# Nanobody mutants at an interface with ribosomal protein bL17

The starting design is a nanobody (VHH) modelled against bL17, a protein of the large ribosomal subunit from Gemmatimonas aurantiaca. All structures and binding effects described here are computed estimates that still need to be confirmed by experiment.

Target sequence: MRHRKANRQLRRTSEQRLALLRNLATSLIEQGAIETTEAKAKELRPFVEKLITKARTGTLHARRLAGKHVHKREAADKLFQELGPAFATRPGGYTRILKTGHRKGDGAEMARIELILS

Starting nanobody sequence: EVQLLESGGGEVQPGGSLRLSCAASGFTYDINITSWYRQAPGKQREWVSTISDEGVTEYAESVKGRFTISRDNAKNTLYLQMSSLRAEDTAVYYCAKLVNRRVVGGLRLSKYWGQGTLVTVKP

Predicted complex (target, then binder):
């Protein structure tokens, strides 16, 4: 059925989108800044900020929840051991998005998303 | 060039105390998240403690209550006060700094390591 095929396609797209967000979040944690399309940066911001909020609590439970999304041990360690304390007193706004122009090939709006460390 | 130099390691009896120091130089950045790590023979390097720019501290469970991380900004020096030392604390201790390095178009996190200082807790 056409309706059923559309639902399956939406589930696969959602799975692909989540995998992309996980990879981008890991890169941001490791590098402190990444460049991507503006659309992806805007989607990444709430995703990674929820991870940082979990890291601020520092509990084992929070670590397990964040671990569902941050699969690389080194990135999860950095998030909880270093970045969590760095953001502990900040009331919010852990990231910043800066427009960086257009990509030559397809003209996509590009942006840099950065961790705001004091 | 960023350089980190640990000192204060040595031999101590169980239950004893040591204070490790890490002198930092060559930094041109405002932001430093500073940590201690350690590596026992034959084991992977493990995290010990972190202090943020705002003075927020965090510790590995194995050292909570026994180790205290602190910083003297005037001397650009990181400290680790170790007390109630145990044989399992024997390791080479490293300081590390996580800094926002200014690059074209923004900032990028970089991690710098010292050379380490040996702490031996005798049985």
């Amino acid at each position: 059925m056409r309706h059923r095929k559309a639902n399956r396609q939406l589930r696969r797209t959602s799975e692909q989108r989540l995998a992309l967000l996980r990879n981008l979040a890991t890169s941001l944690i490791e590098q402190g800044a990444i460049e991507t399309t503006e659309a992806k940066a805007k989607e990444l911001r709430p995703f990674v900020e929820k991870l940082i909020t979990k890291a601020r609590t520092g509990t084992l439970h929070a670590r397990r929840l964040a671990g569902k999304h941050v699969h690389k041990r080194e990135a999860a360690d950095k998030l909880f051991q270093e970045l969590g304390p760095a953001f502990a007193t900040r009331p919010g706004g852990y990231t910043r998005i800066l427009k960086t122009g257009h990509r030559k090939g397809d003209g996509a709006e590009m942006a840099r998303i950065e961790l705001i460390l004091s | 060039e960023v350089q980190l130099l640990e000192s204060g390691g040595g031999e101590v009896q169980p239950g004893g105390s040591l204070r490790l120091s890490c002198a930092a130089s060559g930094f041109t950045y405002d932001i430093n998240i500073t940590s201690w790590y350690r590596q026992a023979p034959g084991k992977q390097r493990e995290w010990v403690s972190t202090i943020s720019d705002e003075g927020v501290t965090e510790y590995a469970e194995s050292v909570k209550g026994r180790f205290t991380i602190s910083r003297d900004n005037a001397k650009n020096t990181l400290y680790l006060q170790m007390s109630s030392l145990r044989a399992e604390d024997t390791a080479v201790y490293y300081c590390a700094k996580l800094v926002n390095r200014r690059v074209v178009g923004g900032l990028r996190l970089s991690k710098y390591w010292g050379q380490g200082t040996l702490v031996t807790v005798k049985p």

Numbering runs sequentially along each chain and follows no antibody scheme. The nanobody sits against a helical stretch of the target and the neighbouring loops, using all three complementarity-determining regions (CDRs). In CDR1, Ile31 rests on target Leu117 and Ser118, and Ile33 on target Glu82 and Ala86. In the framework, Tyr37 hydrogen-bonds to target Glu82 and Trp47 lies against target Gln81.

CDR2 covers target Pro85, with hydrogen bonds from binder Thr50 to the backbone of target Gln81 and from binder Glu54 to target Thr89. CDR3 forms a salt bridge to target Glu82 through Lys111 and extends to target Gln31 and Arg112.

## The helical face around target Glu82 and Pro85

The L98I mutant underperforms the starting design in silico. Leu98, in CDR3, lies against target Lys78 and Glu82, and with isoleucine there the nanobody cannot be placed reliably. The two side chains are equal in size, so the likely cause is shape: isoleucine branches closer to the backbone and may fit less well against the aliphatic parts of these charged residues.

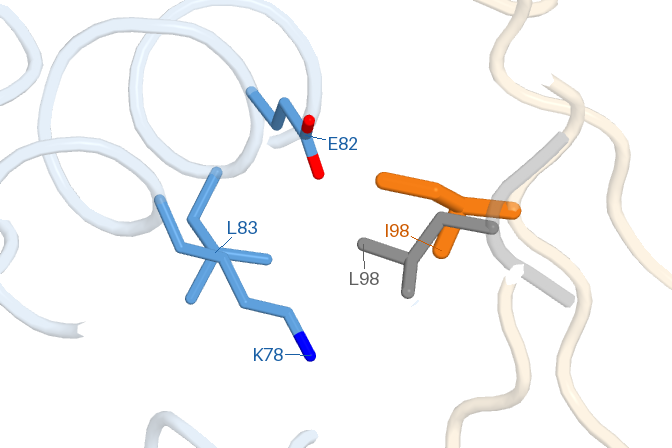
Binder mutation L98I beside target Lys78, Glu82 and Leu83, with the old side chain gray, the new one orange and the target residues blue. In every panel, a dashed line is a polar contact in that particular model; only those that persist from model to model count as bonds in the text.

I31H+S52I+L98E+R108Y is less likely to bind than the start, by the model. Before mutation, binder Ile31 contacts the end of the target chain, Ser52 meets target Pro85, Leu98 lies on the helical face, and Arg108 sits near the like-charged target Arg112. No dependable complex emerges for the mutant. A glutamate at position 98 could be repelled by target Glu82, although its effect cannot be separated from the other three.

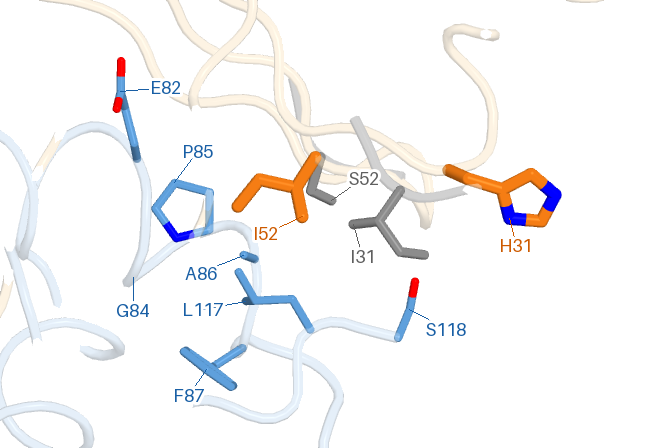
Binder S52I and I31H, overlaid on the starting pose, with target Glu82, Pro85, Ala86, Leu117 and Ser118.

Taken alone, S52I also underperforms the start in silico. The small CDR2 serine sits directly against target Pro85, whereas the isoleucine mutant has no well-defined placement. There may be too little room beside the rigid proline ring for a bulky, branched side chain.

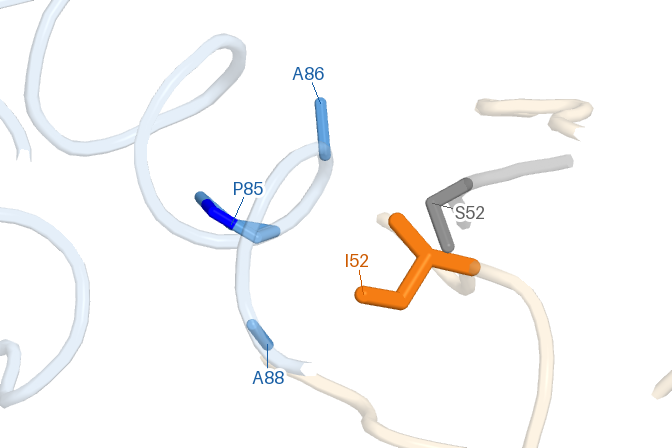
Binder S52I near target Pro85, Ala86 and Ala88.

With K111N, the nanobody is less likely to bind than the start, by the model. Binder Lys111 forms the salt bridge with target Glu82, and asparagine is both shorter and uncharged. Loss of that charge pair is a plausible explanation, though the mutant's own contacts are uncertain.

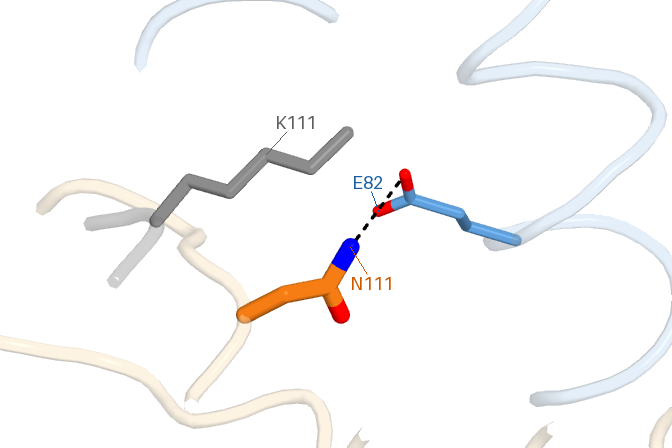
Binder K111N next to target Glu82.

The double mutant V56I+R108S underperforms the starting design in silico. Val56, in CDR2, lies across target Pro85 and Ala88, while binder Arg108 is close to target Arg112. Serine should relieve the repulsion between the arginines, so either the larger isoleucine fits poorly or Arg108 contributes something that offsets its charge. The predicted complex is too uncertain to distinguish these possibilities.

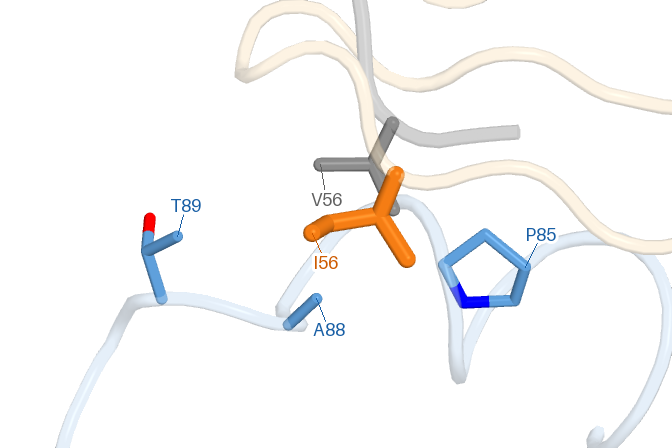
Binder V56I with target Pro85, Ala88 and Thr89.

## The target loops flanking the helical face

E58Q+G106M+L109S+K111R is about as likely to bind as the start, by the model. In CDR2, Gln58 stays on target Pro85 as the glutamate does, and in CDR3, Arg111 preserves the salt bridge to target Glu82. Binder Met106 reaches target Ile34, whereas the glycine only grazes target Arg112. Binder Ser109 keeps the backbone hydrogen bond with target Gln31, but exchanges the leucine's packing on target Gln31 and Gly32 for a hydrogen bond to target Lys78. Gains and losses may cancel, and these mutations are not carried forward.

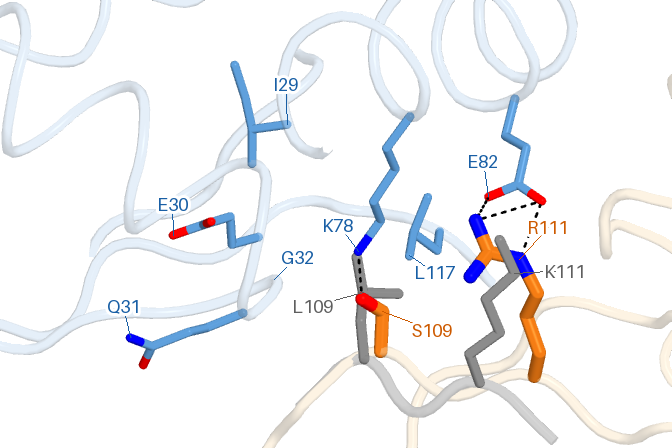
Binder L109S and K111R among target Gln31, Gly32, Lys78, Glu82 and Leu117.

In silico, I31T+I33L+D53F+E54S underperforms the start. It alters both CDR1 isoleucines, which supply nonpolar contact with target Leu117 and Ala86. In CDR2, it places a large ring where Asp53 only brushes target Ser118, and shortens Glu54, the hydrogen-bond partner of target Thr89. Crowding or loss of that bond could contribute, but without a trustworthy structure the cause remains open.

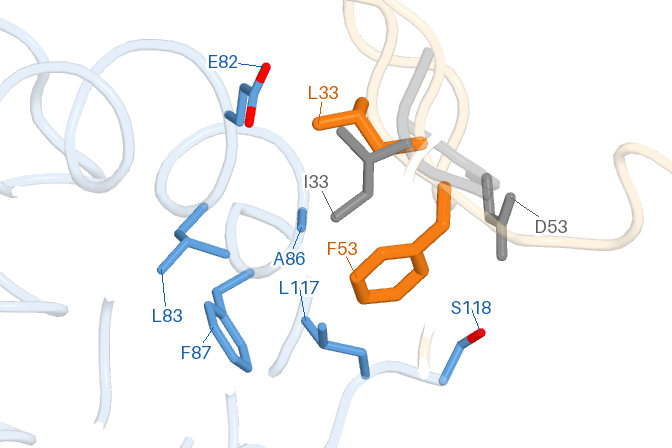
Binder D53F and I33L, superposed on the starting pose, with target Glu82, Ala86, Phe87, Leu117 and Ser118.

L109V leaves the nanobody less likely to bind than the start, by the model. Binder Leu109 shares a backbone hydrogen bond with target Gln31 and lies against both that residue and target Gly32. The valine mutant's position is unresolved. Because serine is tolerated here alongside other mutations, smaller size may not be the whole explanation, and branching next to the backbone may also matter.

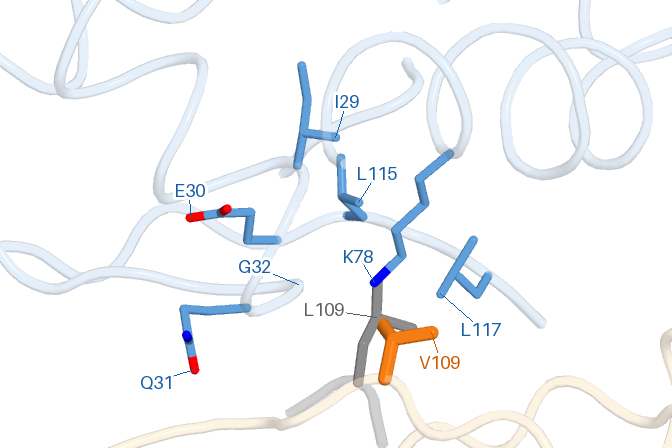
Binder L109V with target Gln31, Gly32, Lys78, Leu115 and Leu117.

The V56T mutant underperforms the start in silico. Threonine has nearly the shape of valine but replaces a methyl group with a hydroxyl. Binder Val56 faces the nonpolar target Pro85 and Ala88, where a hydroxyl would probably shed water without finding a partner. This is an inference from the starting contacts, since the mutant has no reliable placement.

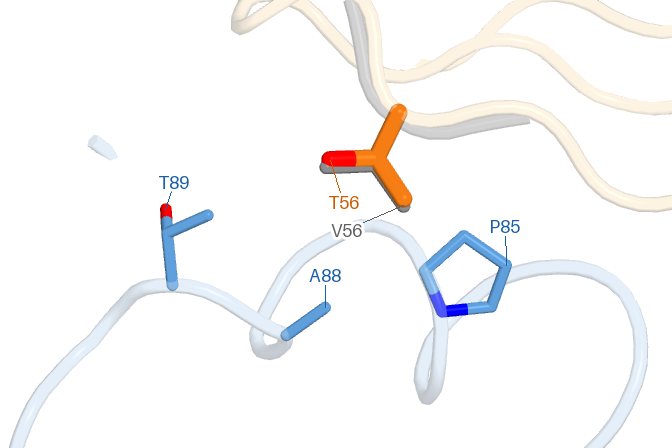
Binder V56T, overlaid on the starting pose, beside target Pro85, Ala88 and Thr89.

## The binder's CDR1 and adjoining contacts

I31V+N32D+I33V+V103L outperforms the start in silico and becomes the best design so far. The CDR1 valines keep the isoleucines' contacts, Val31 with target Leu117 and Ser118, and Val33 with target Glu82 and Ala86. Binder positions 32 and 103 make no persistent contact before or after mutation. In CDR3, Leu107 gains a backbone hydrogen bond to target Glu114, while Leu109 loses its packing against target Gln31. The smaller valines may let the nanobody settle differently, but no single mutation can be credited. All four are carried forward.

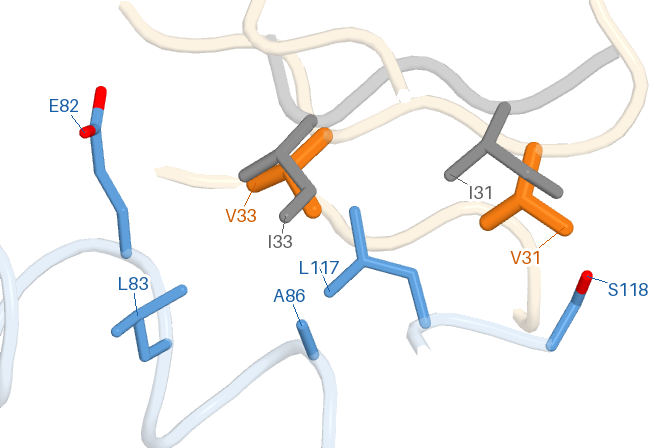
Binder I33V and I31V with target Glu82, Leu83, Ala86, Leu117 and Ser118.

Adding V33K+G106Y makes this design far less likely to bind, by the model. Binder Val33 fits against target Glu82 and Ala86, and binder Gly106 skims target Arg112 and Glu114. Although lysine could in principle pair with Glu82, no credible complex is predicted. The lysine may be too long for the site, or tyrosine may restrict the CDR3 backbone, though the earlier methionine mutant suggests that glycine is not essential there.

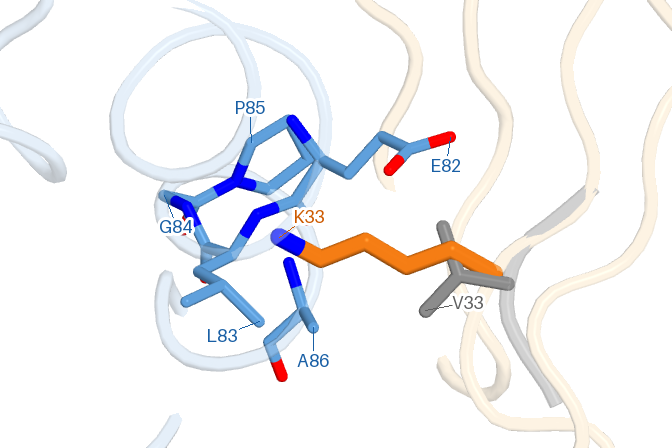
Binder V33K, superposed on the parent pose, with target Glu82 through Ala86.

V31A+T50Q+L98D+N100R underperforms the best design so far by a wide margin in silico. In the parent, binder Val31 and Asn100 contact target Leu117, Thr50 bonds to the backbone of target Gln81 and touches Pro85, and Leu98 lies on target Lys78 and Glu82. Alanine offers less surface, glutamine and arginine need more room, and aspartate brings negative charge toward Glu82. Any of these could explain why the mutant finds no settled orientation.

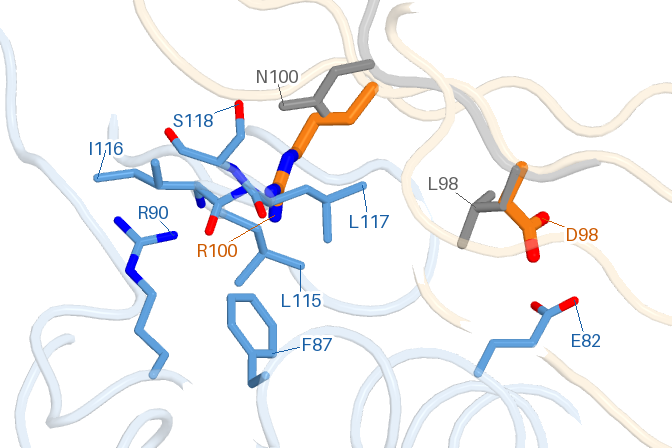
Binder L98D and N100R, overlaid on the parent pose, with target Glu82, Phe87, Arg90 and Leu115 through Ser118.

By the model, D53S+E54G+N100Q+K111E is much less likely to bind than the best design so far. Binder Asp53 has no lasting contact, but Glu54 bonds to target Thr89, Asn100 meets target Leu117, and Lys111 pairs with target Glu82. Charge reversal at position 111 is a natural suspect, because it would turn attraction into repulsion. The mutant's geometry is uncertain, however, and the other mutations may contribute.

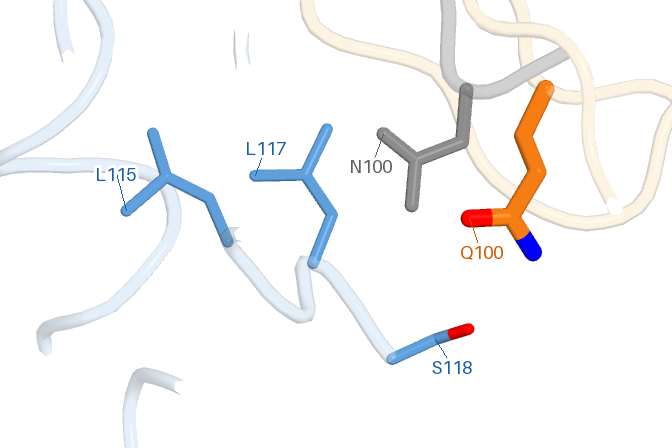
Binder N100Q, superposed on the parent pose, near target Leu115, Leu117 and Ser118.

## Binder side chains near target Pro85, Glu82 and Arg112

E58A strongly underperforms the best design so far in silico. Binder Glu58 leans on target Pro85, presumably through its methylene groups. The alanine mutant cannot be positioned with confidence, and its single methyl may be too short to cover the proline ring.

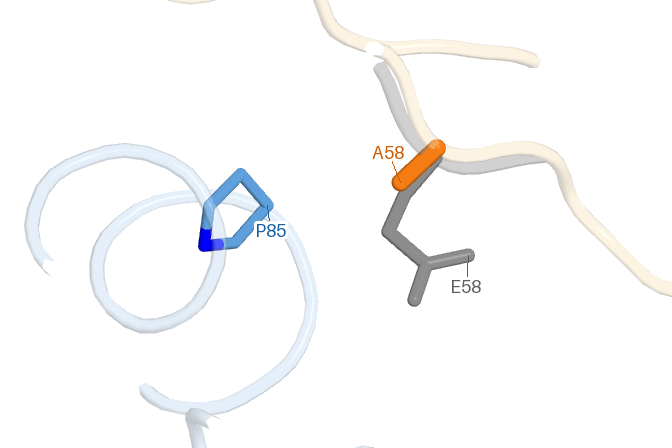
Binder E58A, overlaid on the parent pose, next to target Pro85.

The S35N mutant is far less likely to bind than the best design so far, by the model. In that design, Ser35 of CDR1 hydrogen-bonds to target Glu82, while the mutant's contacts cannot be established. Asparagine can also donate a hydrogen bond, but its larger amide may not fit among the binder residues already gathered around this glutamate.

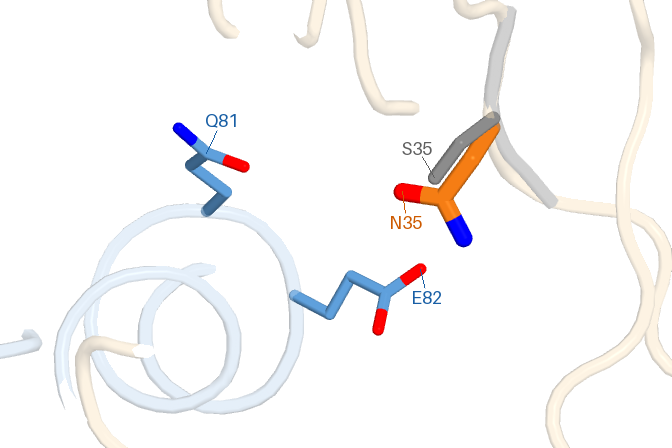
Binder S35N, superposed on the parent pose, with target Gln81 and Glu82.

E58V outperforms the best design so far by a large margin in silico and is carried forward. Binder Val58 rests on target Pro85, as the glutamate does, and binder Asn100 gains a hydrogen bond to the backbone of target Leu115. Removing the charge seems insufficient by itself, since alanine fares much worse and the mutant containing glutamine shows no gain. Valine probably suits the site because it is nonpolar and large enough to cover the ring.

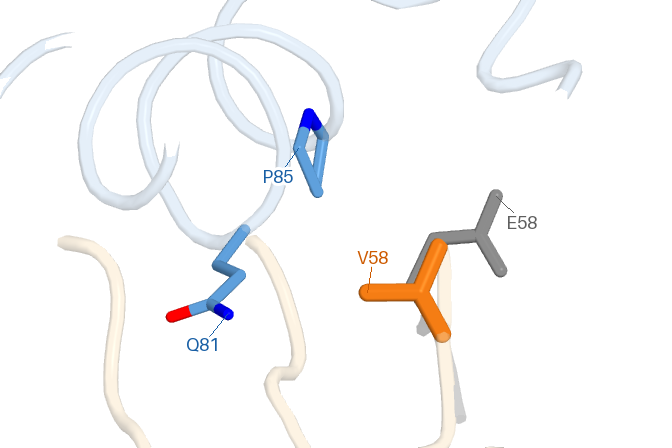
Binder E58V beside target Gln81 and Pro85.

On that background, T34M+L103V makes the nanobody more likely to bind, by the model, and both mutations are kept. Position 34 in CDR1 has no consistent target contact as either threonine or methionine. Position 103 in CDR3 returns to its starting valine, which lightly touches target Arg112 where the leucine has no regular partner. Binder Arg108 gains a hydrogen bond to the backbone of target Ala33. The mutated residues' own contacts do not explain the improvement, which may reflect an indirect effect on loop shape.

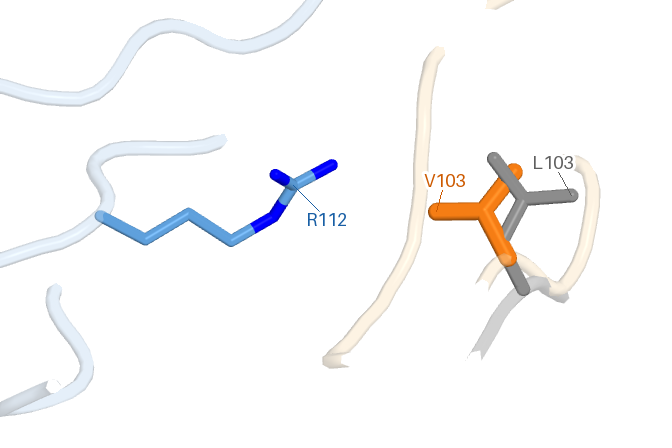
Binder L103V near target Arg112.

V58R+K111Y greatly underperforms the best design so far in silico. Binder Arg58 keeps the valine's contact with target Pro85 and adds hydrogen bonds to the backbones of target Ala55, Arg56 and Phe80. Binder Tyr111 lies against target Glu82 and hydrogen-bonds to it, but the salt bridge is gone. Binder Ser52 and Val56 also gain contact with target Pro85.

In CDR3, however, Asn100 and Leu107 lose their packing against target Ile116, Asn100 loses its bond to the backbone of target Leu117, and Arg102 approaches the like-charged target Arg96. These costs appear to outweigh the new contacts, although neither mutation is tested alone.

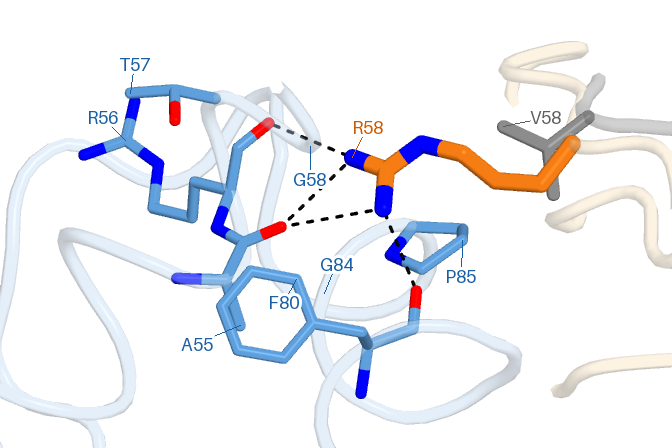
Binder V58R with target Ala55, Arg56, Phe80, Gly84 and Pro85.

## The interface as a whole

The best design overall carries I31V+N32D+I33V+T34M+E58V. By the model, it is far more likely to bind than the start, and its interface is predicted with confidence.

Final nanobody sequence: EVQLLESGGGEVQPGGSLRLSCAASGFTYDVDVMSWYRQAPGKQREWVSTISDEGVTVYAESVKGRFTISRDNAKNTLYLQMSSLRAEDTAVYYCAKLVNRRVVGGLRLSKYWGQGTLVTVKP

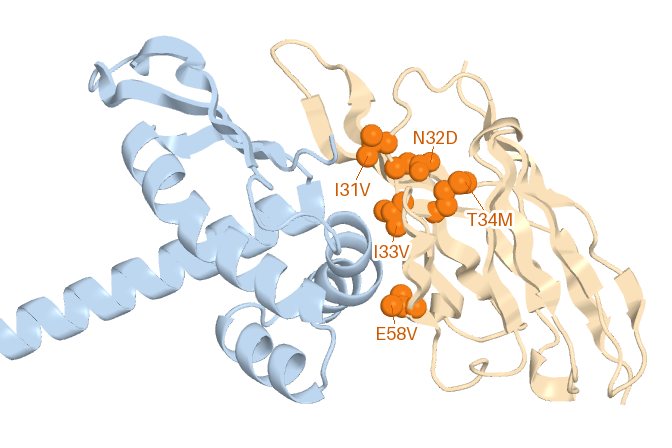
The whole final complex, with the target pale blue, the binder pale orange and the side chains that differ from the start as orange spheres.

The predictions favor a binder that meets target Glu82 with a positive charge and hydrogen-bond donors. Binder position 111 suits lysine, with arginine tolerated in one combination. Tyr37 supplies a hydrogen bond, Leu98 supplies packing, and serine is preferred to asparagine at position 35.

Around target Pro85, Ala86 and Ala88, the predictions favor compact nonpolar side chains at binder positions 33, 56 and 58, with Val58 giving the clearest individual gain. Binder Trp47 and Thr50 hold target Gln81 at one edge of this patch, and Glu54 bonds to target Thr89 at the other. Toward the end of the target chain, binder Val31, Leu107 and Leu109 provide nonpolar contact, while Asn100 and the backbone of Leu107 provide hydrogen bonds. Binder Arg108 bonds to the backbone of target Gln31 and Ala33 despite the nearby positive charge.

The changes to avoid in the binder are loss of the positive charge at position 111, added bulk at 35 or 52, a polar group at 56, truncation to alanine at 58, and branching next to the backbone at 98 or 109. Acidic side chains facing target Glu82 also appear unfavorable, although that evidence comes only from mutants with several changes.